How does a small helical protein hold a surface that is partly oily and partly charged? The site here, on a fungal cyclin-dependent kinases regulatory subunit, combines strands bearing aromatic and aliphatic side chains with loops that carry several acids. Covering the nonpolar parts releases water, but any polar group covered along with them needs a new partner. All structures and binding outcomes below are computational predictions, and none has been measured.

The target sequence: MATTAKNTAALVSSPPSRKNARSVRSLTDAERARLEEFAELIHYSPRYSDDSHEYRHVMLPKQMLKVIPKEYFDGDTGTLKILYEEEWRGLGITQSLGWEHYETHVPEPWILLFRRSK

The starting binder, a minibinder of 68 residues: SEEELKAGYKFVEIALKARVALKPSGDRAKYNALMAELKAHVEKLGLEKLKELFPIYVKYFEKIIRAQ

Computed backbone of the complex, before any changes:
């Protein structure tokens, strides 16, 4: 039956703006080395929570932005994209498992907003 | 200076905690208390010093405070 094909055709015909899941953009060894010199300057907030999640934000030194790959930024807004775990750990952010970068901080692109289910 | 940077970090921390409390799943009374704490912190440190450390964030946050 063509029901599955109809659903697949609709998905295939989705516009480019549908935001297909992007691939992880892995850092090169050179990029990692340049970023690593900022690692001890990264500021980690205490945790805070609501009824369903724990939250934390991480603040990067402003000069670090100059060495972050352009692909990690939204070219239209100039803010960071939502980064995959491999990507933000590659920047030198060290924190336990379960944290996800869940929202861009539009006013200050060097501030990453993390959350974790309770 | 390190003292000024630490004070700026505290400003951002309080502001972001308040932002979480304002979300639909958040606590409005907690938001109001955090906003009062934030205003006291701004008065103590000085808005001009915060603008030096976090110019874009302070500009954005000023709009929120003034909009009430």
């Amino acid at each position: 039956m063509a029901t599955t094909a109809k659903n697949t055709a609709a998905l295939v015909s989705s516009p480019p703006s549908r935001k297909n899941a992007r691939s992880v953009r892995s850092l090169t060894d050179a990029e990692r080395a340049r970023l690593e010199e900022f690692a001890e300057l990264i500021h980690y907030s205490p945790r805070y929570s609501d009824d369903s999640h724990e939250y934390r934000h991480v603040m990067l030194p402003k000069q670090m932005l100059k060495v972050i790959p352009k692909e990690y930024f939204d070219g239209d807004t100039g803010t960071l994209k939502i980064l995959y775990e491999e990507e933000w750990r590659g920047l030198g952010i060290t924190q336990s498992l379960g944290w996800e970068h869940y929202e861009t901080h539009v006013p200050e692109p060097w501030i990453l907003l993390f959350r974790r289910s309770k | 200076s390190e003292e000024e940077l630490k004070a700026g970090y505290k400003f951002v921390e309080i502001a972001l905690k308040a932002r979480v409390a304002l979300k639909p799943s958040g606590d409005r009374a907690k938001y109001n208390a955090l906003m009062a704490e934030l205003k006291a912190h701004v008065e103590k440190l000085g808005l001009e010093k915060l603008k030096e450390l976090f110019p874009i964030y302070v500009k954005y946050f000023e709009k929120i405070i003034r909009a009430q």

At the outset, the binder's first helix lies across the target's strands and neighbouring loops. Its third helix meets the target loop from H105 to E108, and its second supplies a hydrogen bond from K30 to the backbone of target S49. Each variant is made from the best design so far, called the template, and compared with it. Edits always refer to the binder.

Does K23P+I56V leave predicted binding intact? Yes, it ranks about the same, though the variant has no reliable pose. In the template, K23 of the first helix only grazes target Y102 and E103, while I56 of the third rests against target P107. Proline removes a charge and constrains the backbone, and valine shortens the side chain by a carbon. With the new contacts unknown, the tie says little about either edit, and neither is kept.

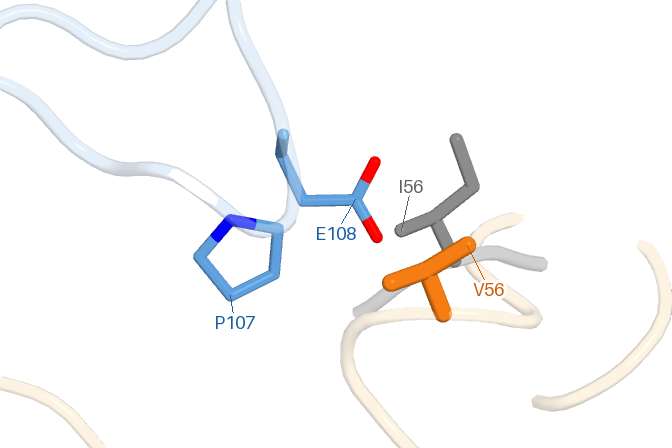
I56V beside target P107 and E108, with the old side chain in gray, the new one in orange and the target's residues in blue. Only one of the repeated predictions is pictured each time, with dashes for its possible hydrogen bonds; the description keeps to bonds found in a majority of the models.

Would you expect K17R to loosen the binder's hold on the target? No, the predicted hold is unchanged. Lysine and arginine at this first-helix position both lie against target Y48. Each offers the ring a long chain ending in a positive charge, which probably makes them interchangeable here. The template keeps K17.

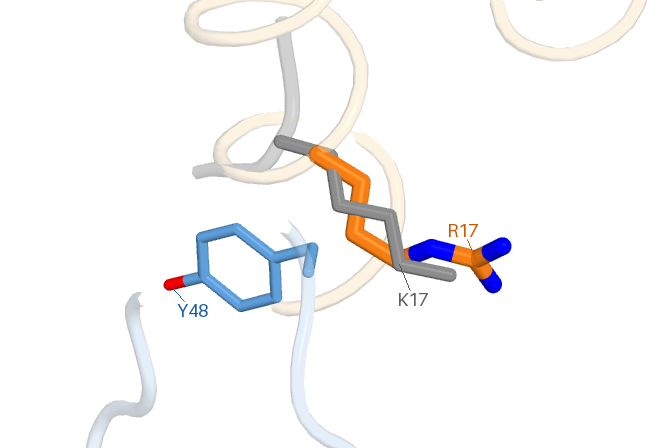
K17R next to target Y48.

Hypothetically, would P24Q make the binder worse at binding or better? Better, by prediction. P24, near the end of the first helix, has no lasting contact with the target. Glutamine reaches target Y55 and Y102 and hydrogen bonds to target E103, while the binder's S25 settles against target D50. A chain that can lie along rings and end in a polar amide seems well suited to this mixed patch. P24Q enters the template.

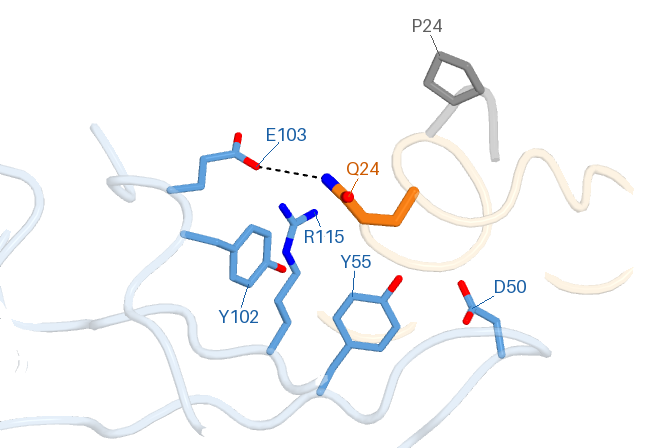
P24Q among target D50, Y55, Y102, E103 and R115, with the old binder laid onto the new pose.

Is the V12H variant worse at binding than the template? No, it is predicted to be better. V12, in the first helix, touches only target M59. Histidine keeps that contact, extends to target I111 and E108, and hydrogen bonds to E108. Its ring offers a flat face to the nonpolar residues and a nitrogen to the acid, which plausibly outweighs the contact lost between binder E13 and target H57. V12H is carried forward.

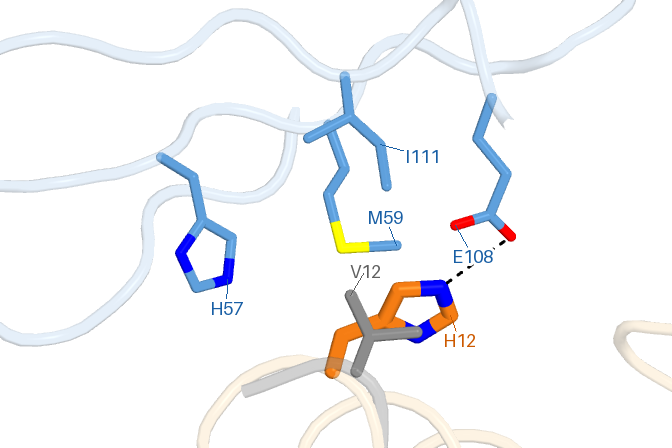
V12H with target H57, M59, E108 and I111.

Would the S25G variant bind better or worse than the template? Far worse, the prediction says. S25, at the end of the first helix, sits against target D50 and hydrogen bonds to it, whereas glycine makes no stable contact. Binder Q24 also loses target Y102, and binder Y60 loses target P107. The serine probably pins this end of the helix, and glycine's flexibility may add to the cost of removing it. S25 stays.

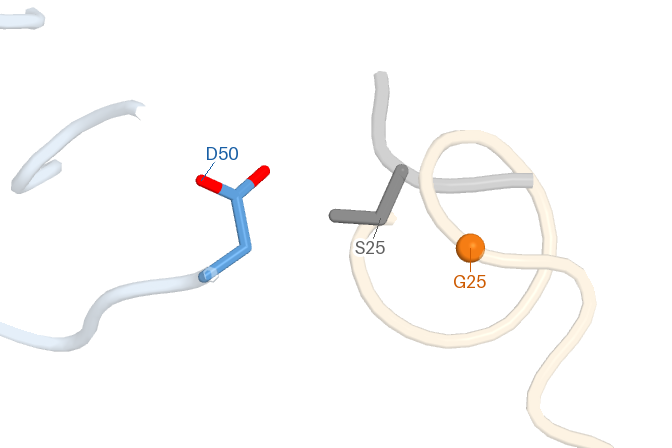
S25G beside target D50.

Is V20F favourable or unfavourable for predicted binding? Strongly unfavourable. V20, in the first helix, nestles against target Y48 and Y55, and with phenylalanine there the binder finds no convincing pose. An aromatic ring might seem a natural partner for two tyrosines, but the likely explanation is that the space fits valine and little more. The edit is dropped.

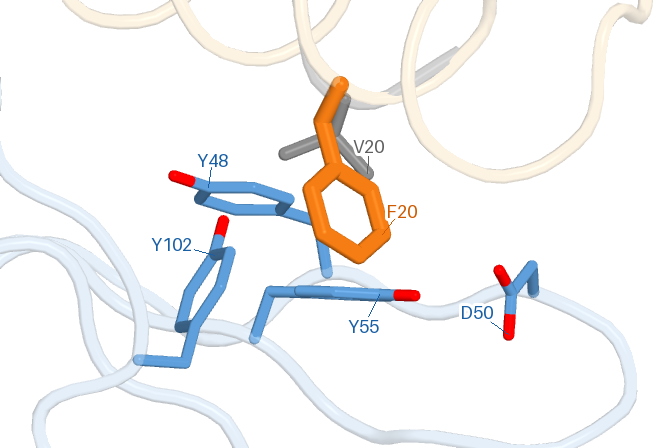
V20F among target Y48, D50, Y55 and Y102, with the variant laid onto the template's pose.

Does H41F leave binding intact? Yes, and it is predicted to improve it. Neither side chain at this second-helix position keeps contact with the target. The changes appear in the third helix, where I56 now meets target E108 and Y57 gains a hydrogen bond to it, while Y60 leaves target P107. Phenylalanine may alter how the binder's helices sit together, but the contacts do not establish a cause. H41F joins the template.

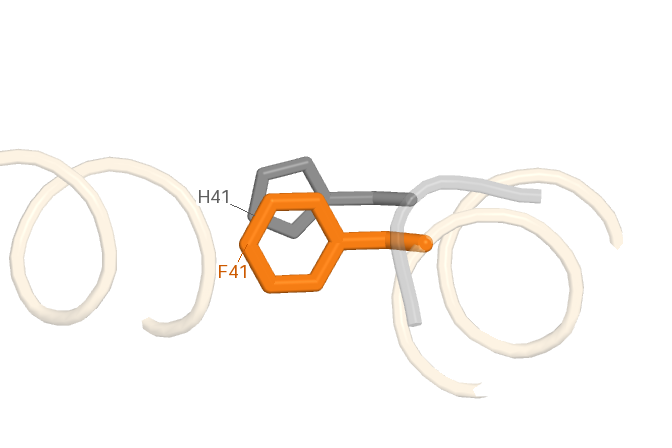
H41F, with no target residue near enough to be drawn.

Would you expect K23E to loosen the hold? Yes, the modelled hold loosens greatly. In the present template, K23 forms a salt bridge with target E103. Glutamate makes no lasting contact, binder S25 sits less closely against target D50, and the new links from binder I56 and Y57 to target E108 disappear. Replacing attraction with repulsion is the probable cause. The earlier tie involving K23P is compatible with this, since proline is uncharged and the lysine then had no salt bridge to lose. K23 is retained.

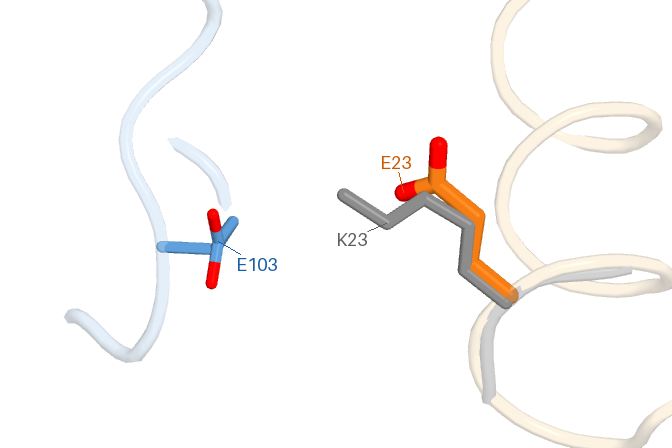
K23E beside target E103.

Hypothetically, would H12R+Q24E make binding worse or better? Neither, as computed. Arginine at 12 still lies against target M59 and E108 and replaces the hydrogen bond to E108 with a salt bridge, but it loses target I111. Glutamate at 24 stays against target Y55 and Y102, trading glutamine's hydrogen bonds to target E103 and R115 for a salt bridge with R115. Both edits may be neutral, or one may offset the other. The template keeps H12 and Q24.

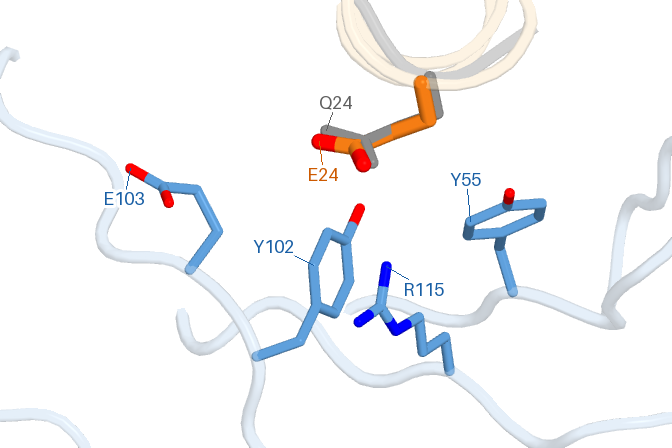
Q24E with target Y55, Y102, E103 and R115.

Is the E13K+R19E variant worse at binding than the template? Yes, it is predicted to be far worse. Both edits reverse charges on the first helix. In the template, E13 rests on target P46, while R19 forms a salt bridge with target E103 and a hydrogen bond to the backbone of target T104. The variant yields no trustworthy pose. An acid facing E103 is a reasonable suspect, but this pair cannot separate the two effects, and both edits are discarded.

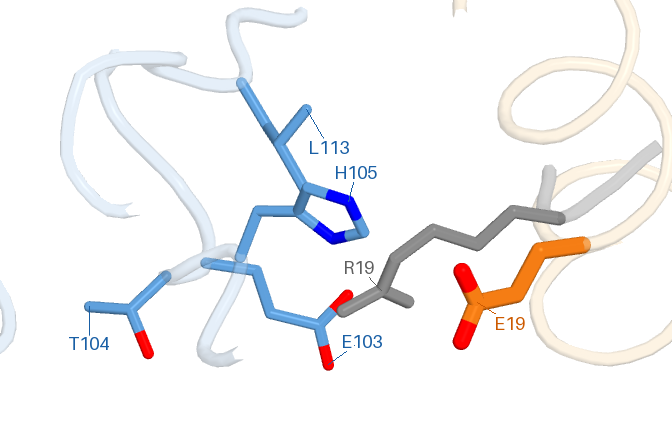
R19E near target E103, T104, H105 and L113, with the variant laid onto the template's pose.

Would the R19M variant bind better or worse than the template? Far worse, by prediction. Methionine keeps a long side chain but cannot reproduce arginine's bonds to target E103 and T104, and it merely brushes target H105 and L113. Binder I56 and Y57 again lose links to target E108. Since this single edit introduces no repelling charge, it suggests that arginine's polar end is needed in its own right. R19 stays.

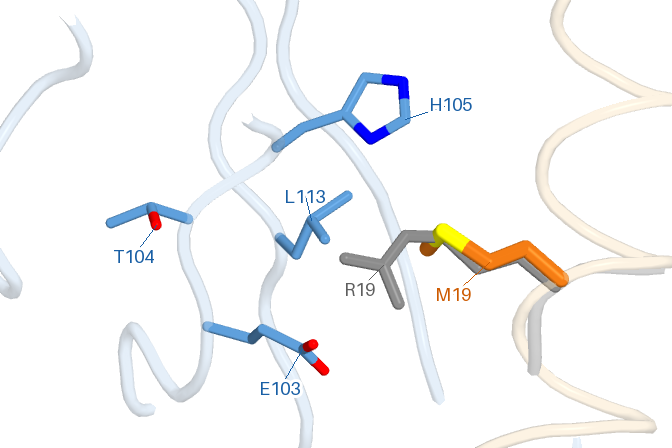
R19M with target E103, T104, H105 and L113.

Is V20L favourable or unfavourable for binding? It is computed to be strongly unfavourable. Leucine is only one carbon larger than the valine lying against target Y48 and Y55, yet no dependable pose emerges. It branches farther from the backbone and reaches farther out. Taken with V20F, this points to a tight limit on size and shape that hydrophobicity cannot overcome. The template keeps V20.

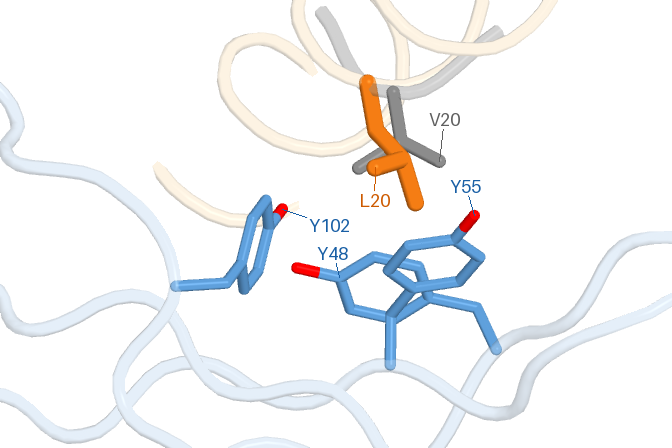
V20L among target Y48, Y55 and Y102, with the variant laid onto the template's pose.

Does Y9K leave binding intact? Yes, predicted binding is essentially untouched. Y9, early in the first helix, covers target H43 and M59, and lysine keeps only the H43 contact. The loss may be cheap because binder H12 also covers M59. An aromatic ring appears optional here, but with no gain, Y9 remains.

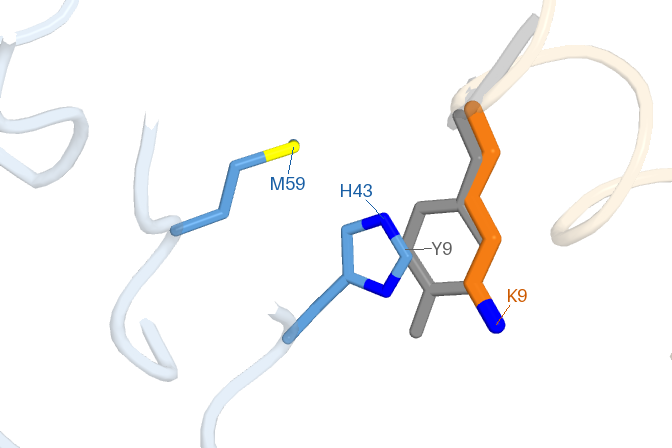
Y9K beside target H43 and M59.

Would you expect L16Q to loosen the hold? Yes, it loosens in the prediction. L16, in the middle of the first helix, presses against target H57, H105 and L113. Glutamine keeps H57 and hydrogen bonds to H105 but gives up L113, while binder I56 comes away from target P107 and E108. The new hydrogen bond apparently does not repay the lost nonpolar contact over the strands. L16 is kept.

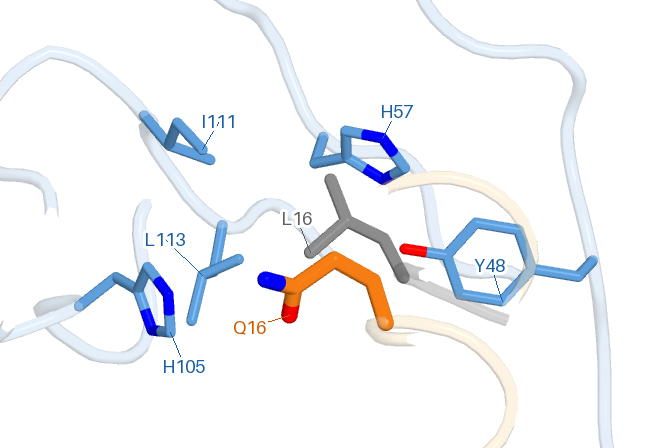
L16Q among target Y48, H57, H105, I111 and L113.

Hypothetically, would A36E+P55K make binding worse or better? Much better, as modelled. Position 36 is in the second helix and 55 in the third, and neither holds a contact with the target before or after. The third helix nevertheless engages differently: L53 meets target E108, Y57 lies against target H105 and Y60 returns to target P107, while I56 loses target P107 and E108. Removing a proline could relax that helix, but neither edit is tested alone, and the contacts do not clearly explain so large a gain. Both enter the template.

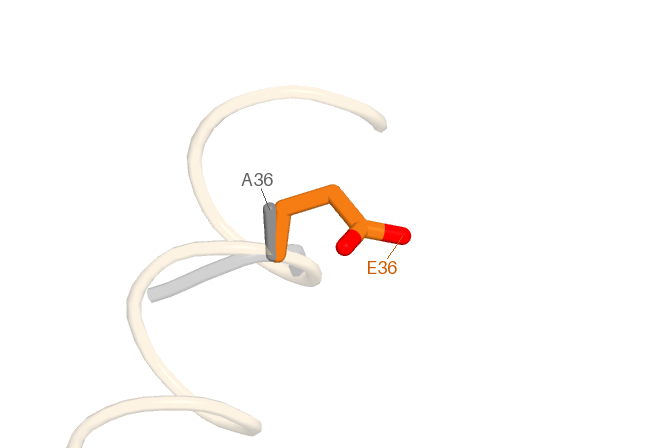
A36E, with no target residue within drawing range.

Is the L16R variant worse at binding than the template? Yes, far worse in the prediction. Leucine now touches target H57 and L113. Arginine keeps H57 and reaches target Y48, but abandons L113. Binder R19 also loses a hydrogen bond to target H105, and binder Q24 loses target Y102. As with glutamine, a polar group seems a poor replacement over L113, and arginine's length and charge may disturb the fit further. L16 stays.

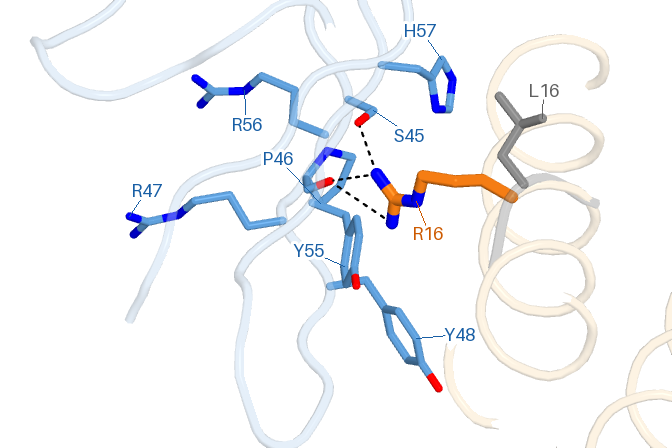
L16R with target S45, P46, R47, Y48, Y55, R56 and H57.

Would the Y57H variant bind better or worse than the template? Neither, since the two are predicted to bind about equally. Binder Y57, in the third helix, lies against target H105 and E108 and hydrogen bonds to both. Histidine preserves both bonds but rests only on E108. Meanwhile binder I56 regains target P107, and binder Y60 reaches target H105 and V106, perhaps compensating for the smaller ring. The template keeps Y57.

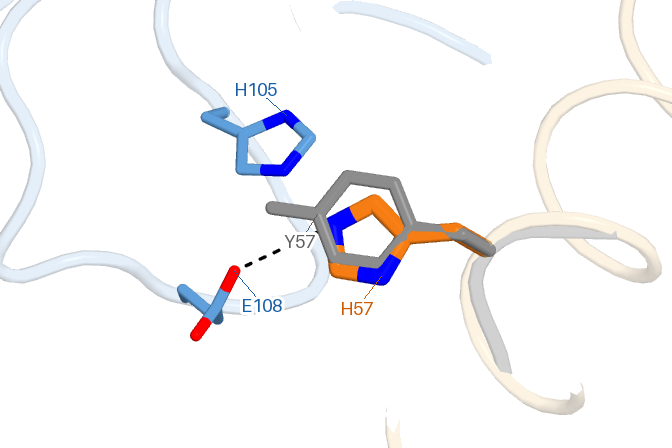
Y57H beside target H105 and E108, with the old binder laid onto the new pose.

The best design overall therefore carries V12H+P24Q+A36E+H41F+P55K. It is predicted to bind far better than the starting design, and its interface is modelled with confidence.

Its sequence: SEEELKAGYKFHEIALKARVALKQSGDRAKYNALMEELKAFVEKLGLEKLKELFKIYVKYFEKIIRAQ

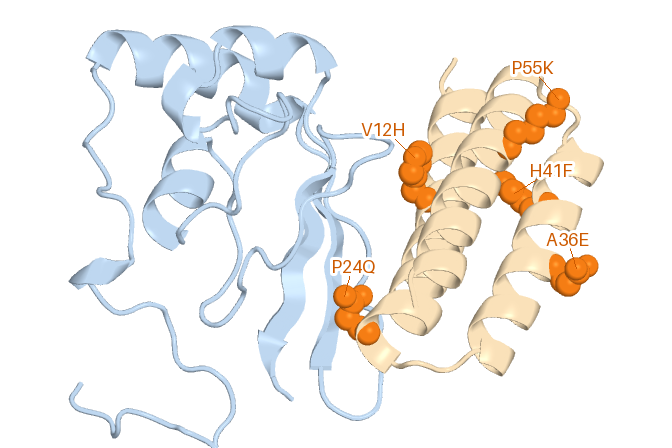
The final complex, with the target in pale blue, the binder in pale orange and the side chains that differ from the start as orange spheres.

What does this target want from a binder? The predictions favour a first helix with a closely fitted nonpolar centre: leucine at 16 over target H57 and L113, and a compact valine at 20 against target Y48 and Y55. Around that centre, they favour polar partners for the target's acidic loops, with R19 and K23 facing target E103 and S25 bonding to target D50. Side chains that both pack and hydrogen bond do well at 12, where histidine reaches target M59, I111 and E108, and at 24, where glutamine reaches target Y55, Y102 and E103.

The third helix completes the modelled interface through L53, Y57 and Y60 on the target loop from H105 to E108. There is some latitude, with lysine tolerated at 9, arginine at 17 and histidine at 57, and positions away from the interface are worth exploring, as H41F and A36E+P55K suggest. The predictions argue against enlarging position 20, making 16 polar, taking the arginine from 19, placing an acid at 23, or reducing 25 to glycine.